The target is a Roadblock/LAMTOR2 domain-containing protein from Methanobacteriaceae: MRPISEQICEVLEDMQERADIKESYVIRKDGLIFTSSNPHVKNQRIAAMSASLLEIGKKTLEDVGNDDLKRLLITGDKIQIIIMGFSSVALVCSMNSNTNTGMVFLRMKKAVEEIYDIMREAYGSDAI

The starting binder is a nanobody, numbered sequentially along its chain: QLQLVESGGGLVQPGGSLRLSCEASGFTFSRSQMAWYRQAPGKQRELVAFISNGGDTEYADSVKGRFTISRDNAKNTVYLQMNSLRPEDTAIYYCAKVYWSYENGPSSYWGKGTPVTVSS

The predicted pose of the binder on its target:
């Protein structure tokens, strides 16, 4: 059986190519990187900040309208970041601000489904 | 099916040059991070050169100025140009796809390797 991190990395790479995404990470909700195609340890700070932003966004929608969080979009002049939580992890993608976000949303949703299936097969539904 | 196939190794005299190639398949090469490692007999495998998906490079101190890593995304190939070869460069050279895993941090998928011997 191939390591699940290797399989997830391949999903990330394919998603990045199809949607013109610069960097992507699967992160744990405790703020640690689970898998990335980028091997640099310096990216742990983005994982921690993304986990915190997800929790804040989730609580905000619960408090304002008793609603569930679908995703976060953070838009700057040069960079955009989209964060999607699923199960015990989240998918974080960074891209140029002129990248087509509609395409990115579509590809991220497909990637989340593939990653969830990989993790479910390896750990079982109850563990994730 | 993920594969890395190295070629271009062989016997060369000191001061000579070799160009190693690594042909990749089974993954999105243009978005992957690649490296060359080497392992001399009785020694640990060591990083020789790294190239990011965007073309940024890093080198071991022992090879700076002599070796050049490059990639051709149209051919799914990474290269190692080795100039001014020394007997100390004798090793099996491995192509690697590098990534991050939660179990091990920096992680690699390895090719089979191609041997390089620098000798009179």
């Amino acid at each position: 059986m191939r390591p699940i991190s290797e399989q997830i990395c391949e999903v990330l790479e394919d998603m990045q190519e199809r949607a013109d995404i610069k960097e992507s990470y699967v992160i744990r909700k405790d703020g640690l990187i689970f898998t990335s195609s980028n091997p640099h340890v310096k990216n742990q700070r983005i994982a921690a900040m993304s986990a915190s932003l997800l929790e804040i966004g989730k609580k905000t929608l619960e408090d304002v309208g008793n609603d569930d969080l679908k995703r976060l979009l953070i838009t700057g002049d040069k960079i955009q970041i989209i964060i999607m939580g699923f199960s015990s992890v989240a998918l974080v993608c960074s891209m140029n601000s002129n990248t087509n976000t509609g395409m990115v949303f579509l590809r991220m949703k497909k990637a989340v489904e593939e990653i969830y299936d990989i993790m479910r097969e390896a750990y079982g539904s109850d563990a994730i | 099916q993920l594969q890395l196939v190295e070629s271009g190794g062989g016997l060369v005299q000191p001061g000579g040059s070799l160009r190693l190639s690594c042909e990749a398949s089974g993954f999105t090469f243009s978005r992957s991070q690649m490296a060359w490692y080497r392992q001399a007999p009785g020694k640990q495998r060591e990083l020789v050169a790294f190239i990011s998906n965007g073309g940024d490079t890093e080198y071991a101190d022992s090879v700076k100025g002599r070796f050049t890593i490059s990639r051709d995304n149209a051919k799914n190939t990474v290269y190692l140009q080795m100039n001014s070869l020394r007997p100390e460069d004798t090793a099996i050279y491995y192509c690697a796809k590098v990534y991050w895993s939660y179990e091990n941090g920096p992680s690699s998928y390895w090719g089979k390797g191609t041997p390089v011997t620098v000798s009179s």

The site spans an acidic target helix (Ser5 to Arg18), a strand (Leu32 to Ser36) and the loop around Pro39. The binder's CDR1 lies against the helix, while CDR3 reaches all three parts. All structures and binding outcomes here are computational estimates, and none has been measured.

## Design 1

Do K97N and W100Y reduce the binder's affinity for the target?

Prediction: Yes, affinity seems to fall sharply. Binder Lys97 forms a salt bridge with target Glu13, and binder Trp100 rests against the strand and loop. The variant has no reliable pose. Losing the charge pair is a plausible cause, though the edits are not tested separately.

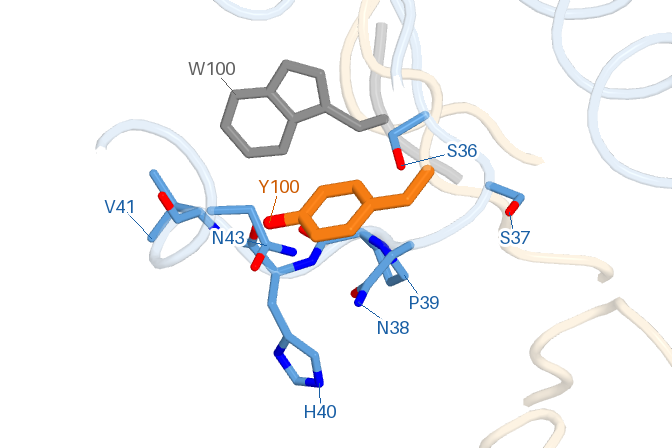
W100Y laid onto the earlier pose, with the old side chain gray, the new one orange and target residues, including Ser36, Pro39 and Val41, blue. Each close-up shows one of several predicted models, with close polar atoms joined by dashes; the text goes by what most predictions agree on, which may be fewer bonds.

## Design 2

Are F27L, T28D, R31K and Y102A harmful or helpful to the complex?

Prediction: Very harmful. The binder can no longer be placed with confidence. T28D may bring a repelling charge beside target Glu13 and Glu17, and Y102A removes a ring that lies on target Phe34, but any of the edits could contribute.

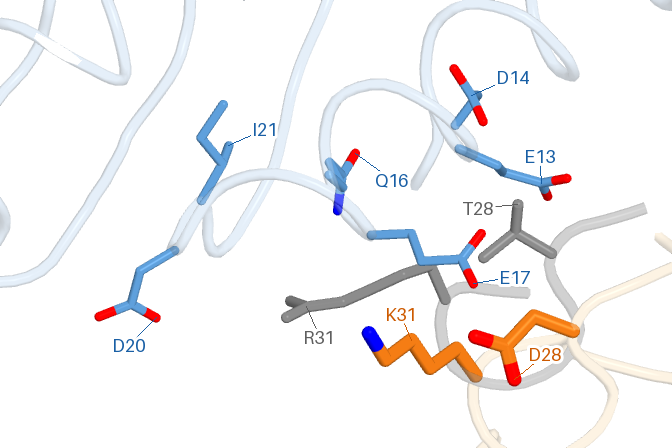
R31K and T28D near target Glu13, Glu17 and Asp20.

## Design 3

Does E58R strengthen binding to the target?

Prediction: No, modelled binding gets much weaker. Binder Glu58 only grazes target His40, and the arginine variant has no dependable pose. So faint a contact does not explain the loss.

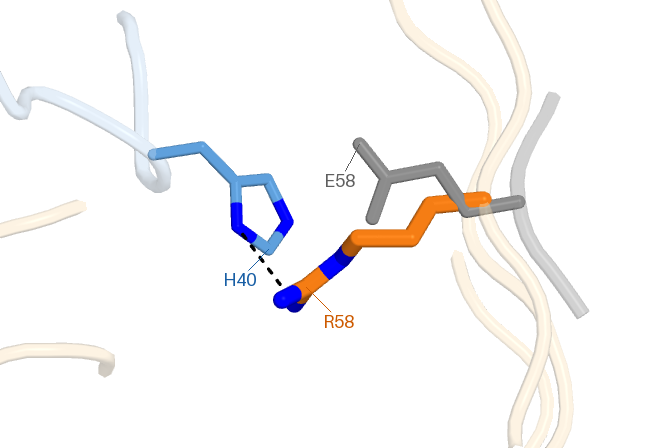
E58R beside target His40.

## Design 4

Would T28Y and S101F help or hurt the interaction?

Prediction: Hurt, badly. Binder Thr28 sits against target Glu13 and Glu17, while binder Ser101 brushes target Ser5 and Phe34. Large rings may crowd these places, though there is no trustworthy pose to check.

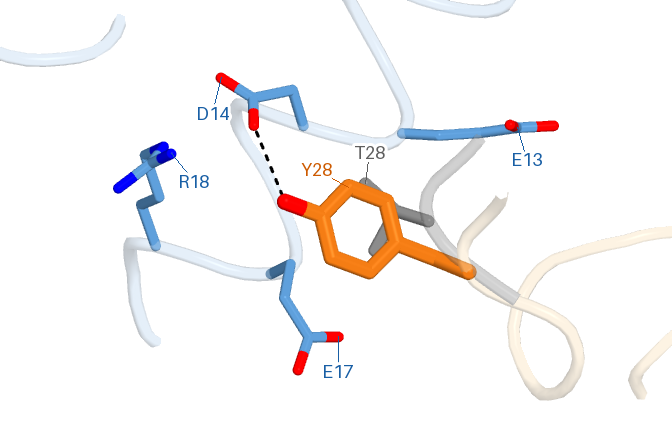
T28Y near target Glu13, Asp14 and Glu17.

## Design 5

Do Q33V and W100Y make the binder stick better?

Prediction: No, computed binding stays roughly where it was. Binder Val33 meets target Pro39 as the glutamine does. Binder Tyr100 keeps the backbone hydrogen bond to target Ser36 and trades packing against His40 and Val41 for a hydrogen bond to Gln44. This tolerance points to K97N as the likelier problem in design 1. The start remains the best design so far.

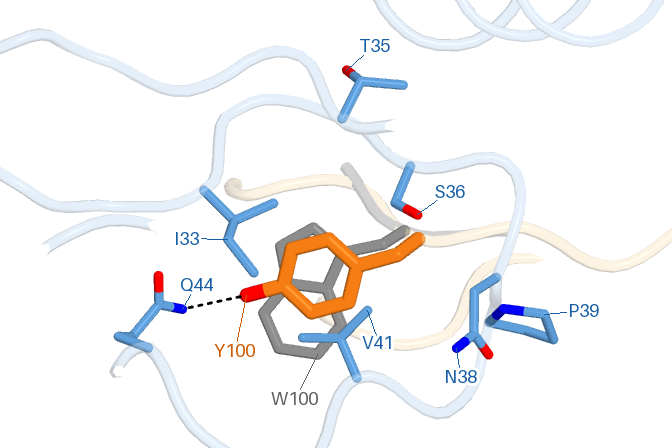
W100Y among target Ile33, Ser36, Pro39 and Gln44.

## Design 6

Do R31M and W100Y reduce affinity?

Prediction: No, affinity seems to increase. Binder Met31 gives up arginine's salt bridges to target Glu17 and Asp20 and its hydrogen bond to the Ile21 backbone, but still lies along Glu13, Gln16 and Glu17. Methionine may suit the carbon stretches of those side chains. Binder Tyr100 again bonds to target Gln44, and binder Phe50 gains contact with target Pro39. Neither edit is isolated, and both carry forward.

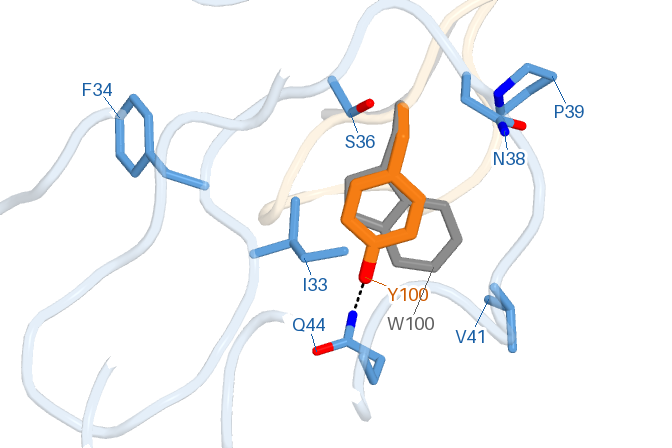
W100Y with target Ile33, Pro39, Val41 and Gln44.

## Design 7

Are S32Y and Y99R harmful or helpful to the complex?

Prediction: Strongly harmful. Binder Tyr99 covers target Ser5, Glu6 and Cys9, and binder Ser32 just reaches target Glu13. No convincing pose emerges. Arginine may be a poor substitute for the flat ring, or the new tyrosine may not fit.

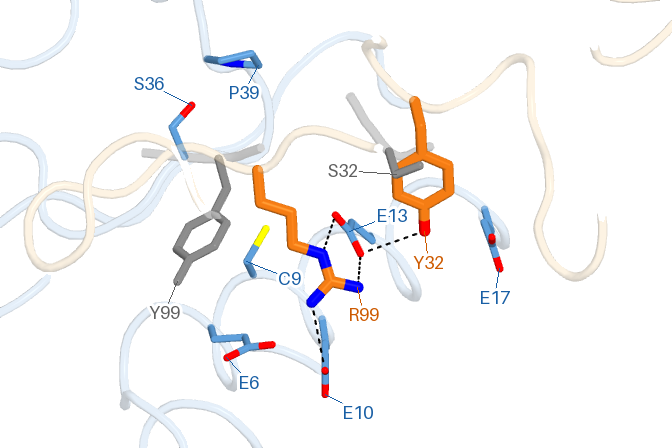
Y99R and S32Y near target Glu6, Cys9 and Glu13.

## Design 8

Do M31R and Y99F strengthen binding?

Prediction: No, binding is expected to be far weaker. One edit returns arginine to the patch at target Glu13, Gln16 and Glu17, and the other strips the hydroxyl from the ring lying on target Ser5, Glu6 and Cys9. Without a reliable pose, the size of the loss is unexplained.

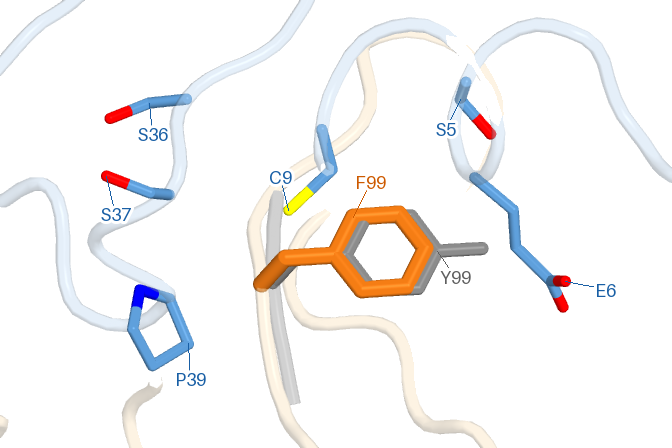
Y99F beside target Ser5, Glu6 and Cys9.

## Design 9

Would Y99W help or hurt the interaction?

Prediction: Help. Binder Trp99 keeps the packing against target Ser5, Glu6 and Cys9, adds a hydrogen bond to Ser5 and reaches Ser37. Its broader ring, with an NH donor, probably fits this partly polar patch better. Y99W carries forward.

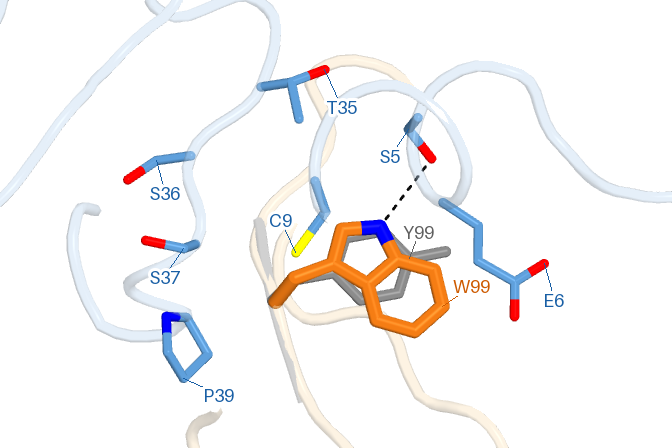
Y99W with target Ser5, Glu6, Cys9 and Ser37.

## Design 10

Does F27K make the binder stick better?

Prediction: No, modelled binding is about the same. Binder residue 27 shifts its glancing contact from target Glu13 to Glu17. Binder Gln1 picks up target Arg2 and Glu6, perhaps offsetting packing lost by binder Thr28, Trp99 and Tyr100. The edit is not kept.

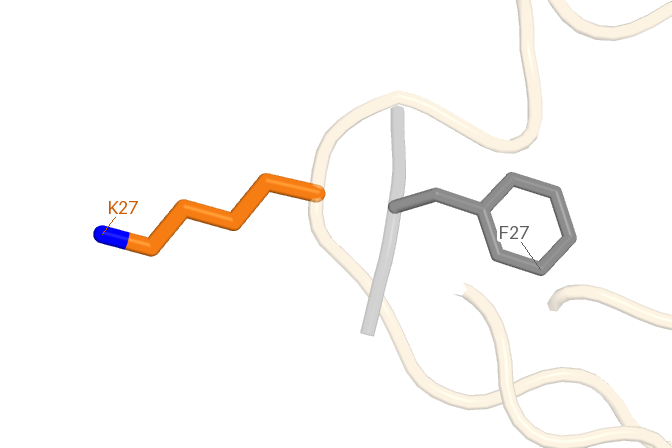
F27K, with the old binder laid onto the new pose and no target residue close enough to draw.

## Design 11

Do Q33N and V98S reduce affinity?

Prediction: Yes, affinity seems to drop steeply. Binder Gln33 and Val98 both press against target Pro39, and the glutamine also meets target Asn38. The variant's placement is uncertain, but a shorter amide and a small polar serine probably cover the proline ring poorly.

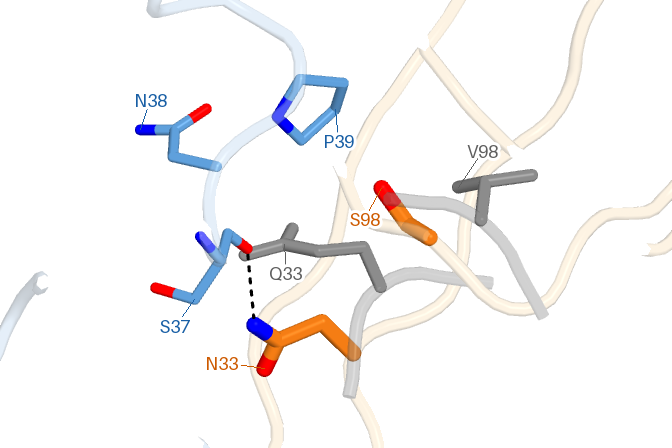
Q33N and V98S near target Asn38 and Pro39.

## Design 12

Are F27K and M31N harmful or helpful to the complex?

Prediction: Harmful. Binder Asn31 still touches target Glu13, Gln16 and Glu17, and binder Gln1 gains contacts, but binder Thr28 and Ser30 lose their hold on target Glu17. Since F27K alone is roughly neutral, the shorter, polar asparagine is the likelier cause.

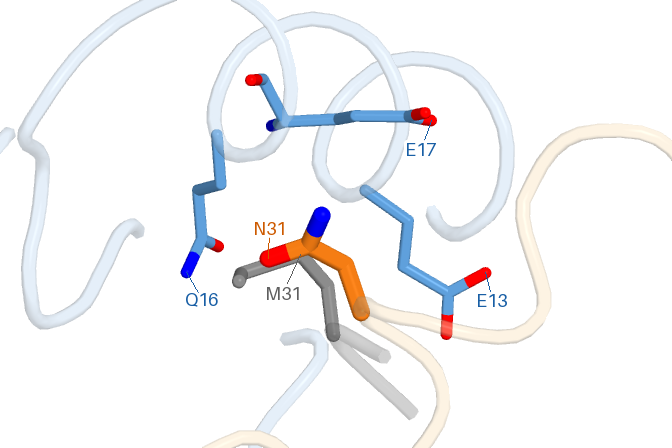
M31N against target Glu13, Gln16 and Glu17.

## Design 13

Do V98L and P106I strengthen binding?

Prediction: Yes, computed binding is much stronger. Binder Leu98 keeps valine's contact with target Pro39, and binder Ile106 settles against that ring, which binder Pro106 only skims. Fuller nonpolar cover probably explains the gain, even though binder Trp99 loses contact with target Ser37. Both edits carry forward, their separate shares unknown.

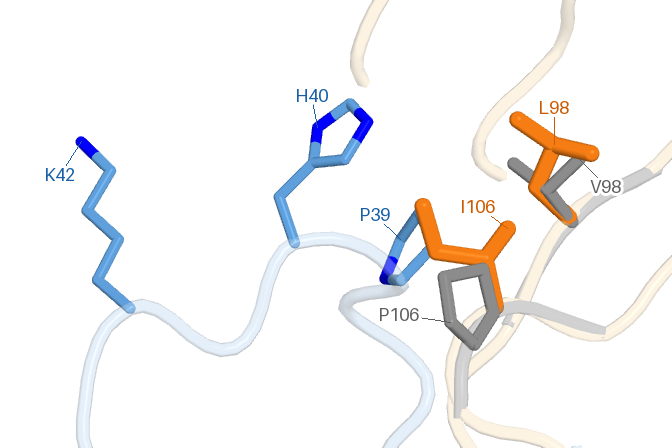
V98L and P106I around target Pro39 and His40.

## Design 14

Would M31R, L98S, W99Y and Y102I help or hurt the interaction?

Prediction: Hurt, by a wide margin. No clear pose is found. The edits remove the leucine on target Pro39 and the tryptophan bonded to target Ser5, and also change side chains facing target Glu17 and Phe34. No single edit can be blamed.

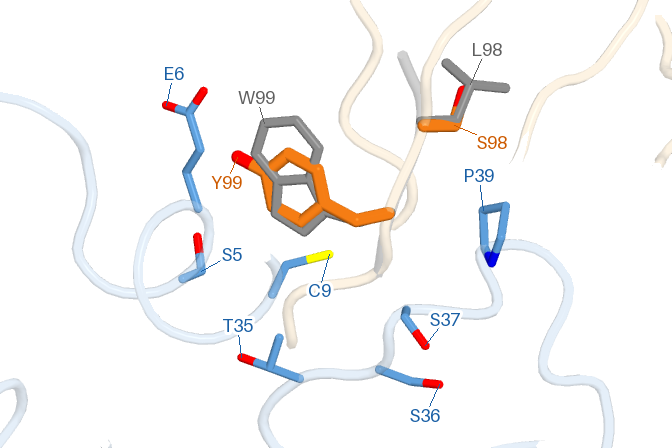
W99Y and L98S near target Ser5, Cys9 and Pro39.

## Design 15

Do N53Q and L98F make the binder stick better?

Prediction: No, modelled binding is far worse. Binder residue 53 has no lasting target contact in either form. Binder Phe98 still meets target Pro39, and binder Trp99 regains target Ser37, so the contacts do not explain the loss. A rigid ring may fit less well than leucine.

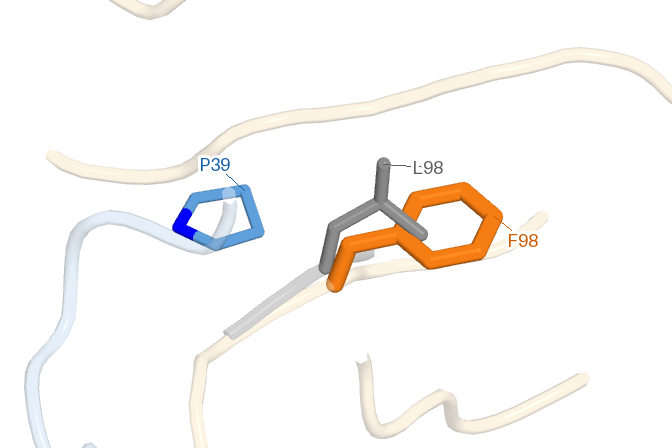
L98F beside target Pro39.

## Design 16

Do F50W, L98F, Y100R and S101D reduce affinity?

Prediction: Yes, affinity seems to decrease greatly. The edits enlarge the binder's Phe50 and Leu98 beside target Pro39, replace the ring lying on target Ile33 and Val41 with a charge, and add an acid near target Phe34. Crowding or poorly accommodated charge could be responsible, but the pose is too uncertain to tell.

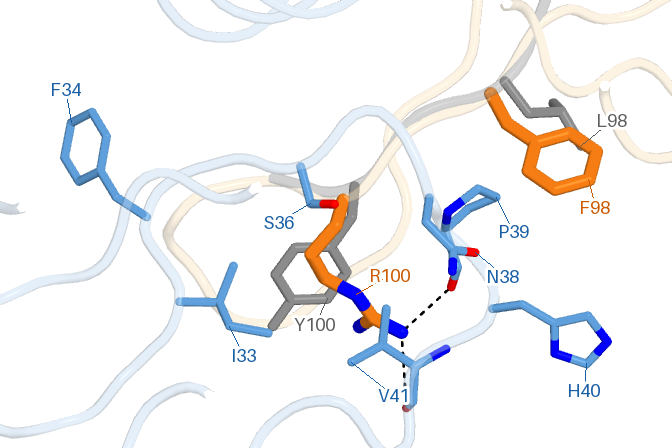
Y100R and L98F near target Ile33, Pro39 and Val41.

## Design 17

Are W99Y and I106Y harmful or helpful to the complex?

Prediction: Very harmful. Binder Tyr99 lacks tryptophan's hydrogen bond to target Ser5. Binder Tyr106 stays on target Pro39 and adds a hydrogen bond to His40, but binder Tyr100 loses its contact with that proline. Design 9 suggests that W99Y accounts for some of the loss.

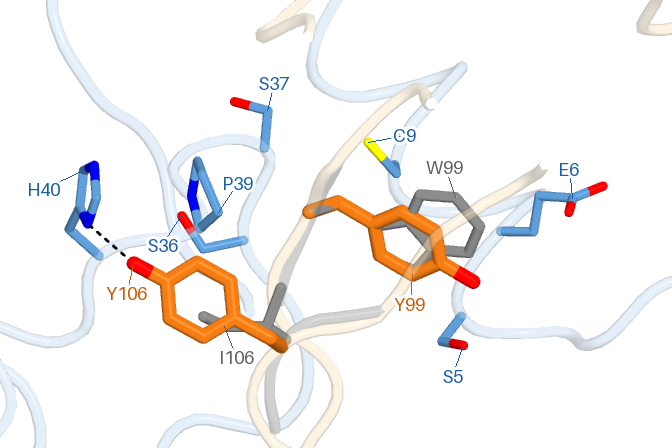
W99Y and I106Y with target Ser5, Pro39 and His40.

## Design 18

Do G26V, E58K, Y102L and S108A strengthen binding?

Prediction: Yes, binding is expected to be stronger. Binder Leu102 loses tyrosine's hydrogen bond to target Arg28 but keeps the packing against Arg28, Leu32 and Phe34 and the backbone bond to Phe34. Leucine may suit this largely nonpolar patch. Binder Val26 and Ala108 make no consistent contact, and binder Leu2 loses target Glu6. Binder Lys58 only brushes target His40, and its tolerance suggests that charge alone does not explain design 3. The contacts leave the source of the gain unclear, and all four edits carry forward.

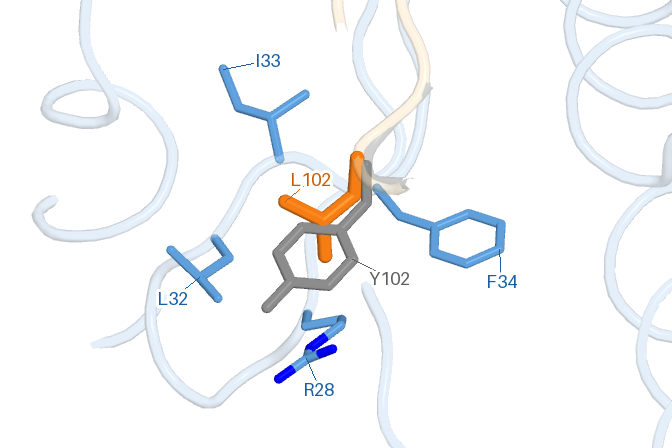
Y102L against target Arg28, Leu32 and Phe34.

## The final design

Design 18 is the overall best and is predicted to bind far better than the start. It carries G26V, R31M, E58K, V98L, Y99W, W100Y, Y102L, P106I and S108A.

Its sequence is: QLQLVESGGGLVQPGGSLRLSCEASVFTFSMSQMAWYRQAPGKQRELVAFISNGGDTKYADSVKGRFTISRDNAKNTVYLQMNSLRPEDTAIYYCAKLWYSLENGISAYWGKGTPVTVSS

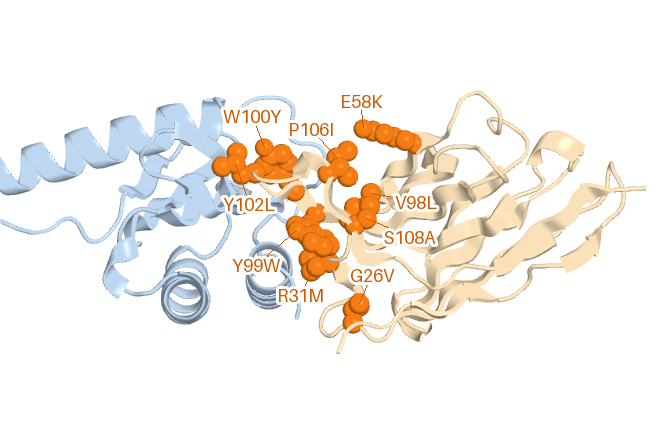
The whole final complex, with the target pale blue, the binder pale orange and side chains that differ from the start as orange spheres.

## What does this target want from a binder?

The predictions favor nonpolar cover around target Pro39. Binder Leu98 and Ile106 together give the largest predicted gain, alongside the unchanged Gln33 and Phe50.

On the helix, they favor tryptophan at binder position 99, which covers target Ser5, Glu6 and Cys9 and hydrogen-bonds to Ser5. They also favor an uncharged methionine at binder position 31 despite the acids nearby, while binder Lys97 keeps its salt bridge to target Glu13 and binder Thr28 and Ser30 stay small and polar.

Along the strand, binder positions 100 and 102 form backbone hydrogen bonds with target Ser36 and Phe34. Tyrosine fits at 100, where it also reaches target Gln44, and leucine fits at 102.

The predictions disfavor binders with serine or phenylalanine at 98, arginine at 99 or 100, asparagine at 31 or 97, aspartate or tyrosine at 28, phenylalanine or aspartate at 101, or tyrosine at 106. Each appears only alongside other edits, so these cautions are inferences. Arginine at 58 is predicted to be very harmful on its own, for reasons the contacts do not reveal.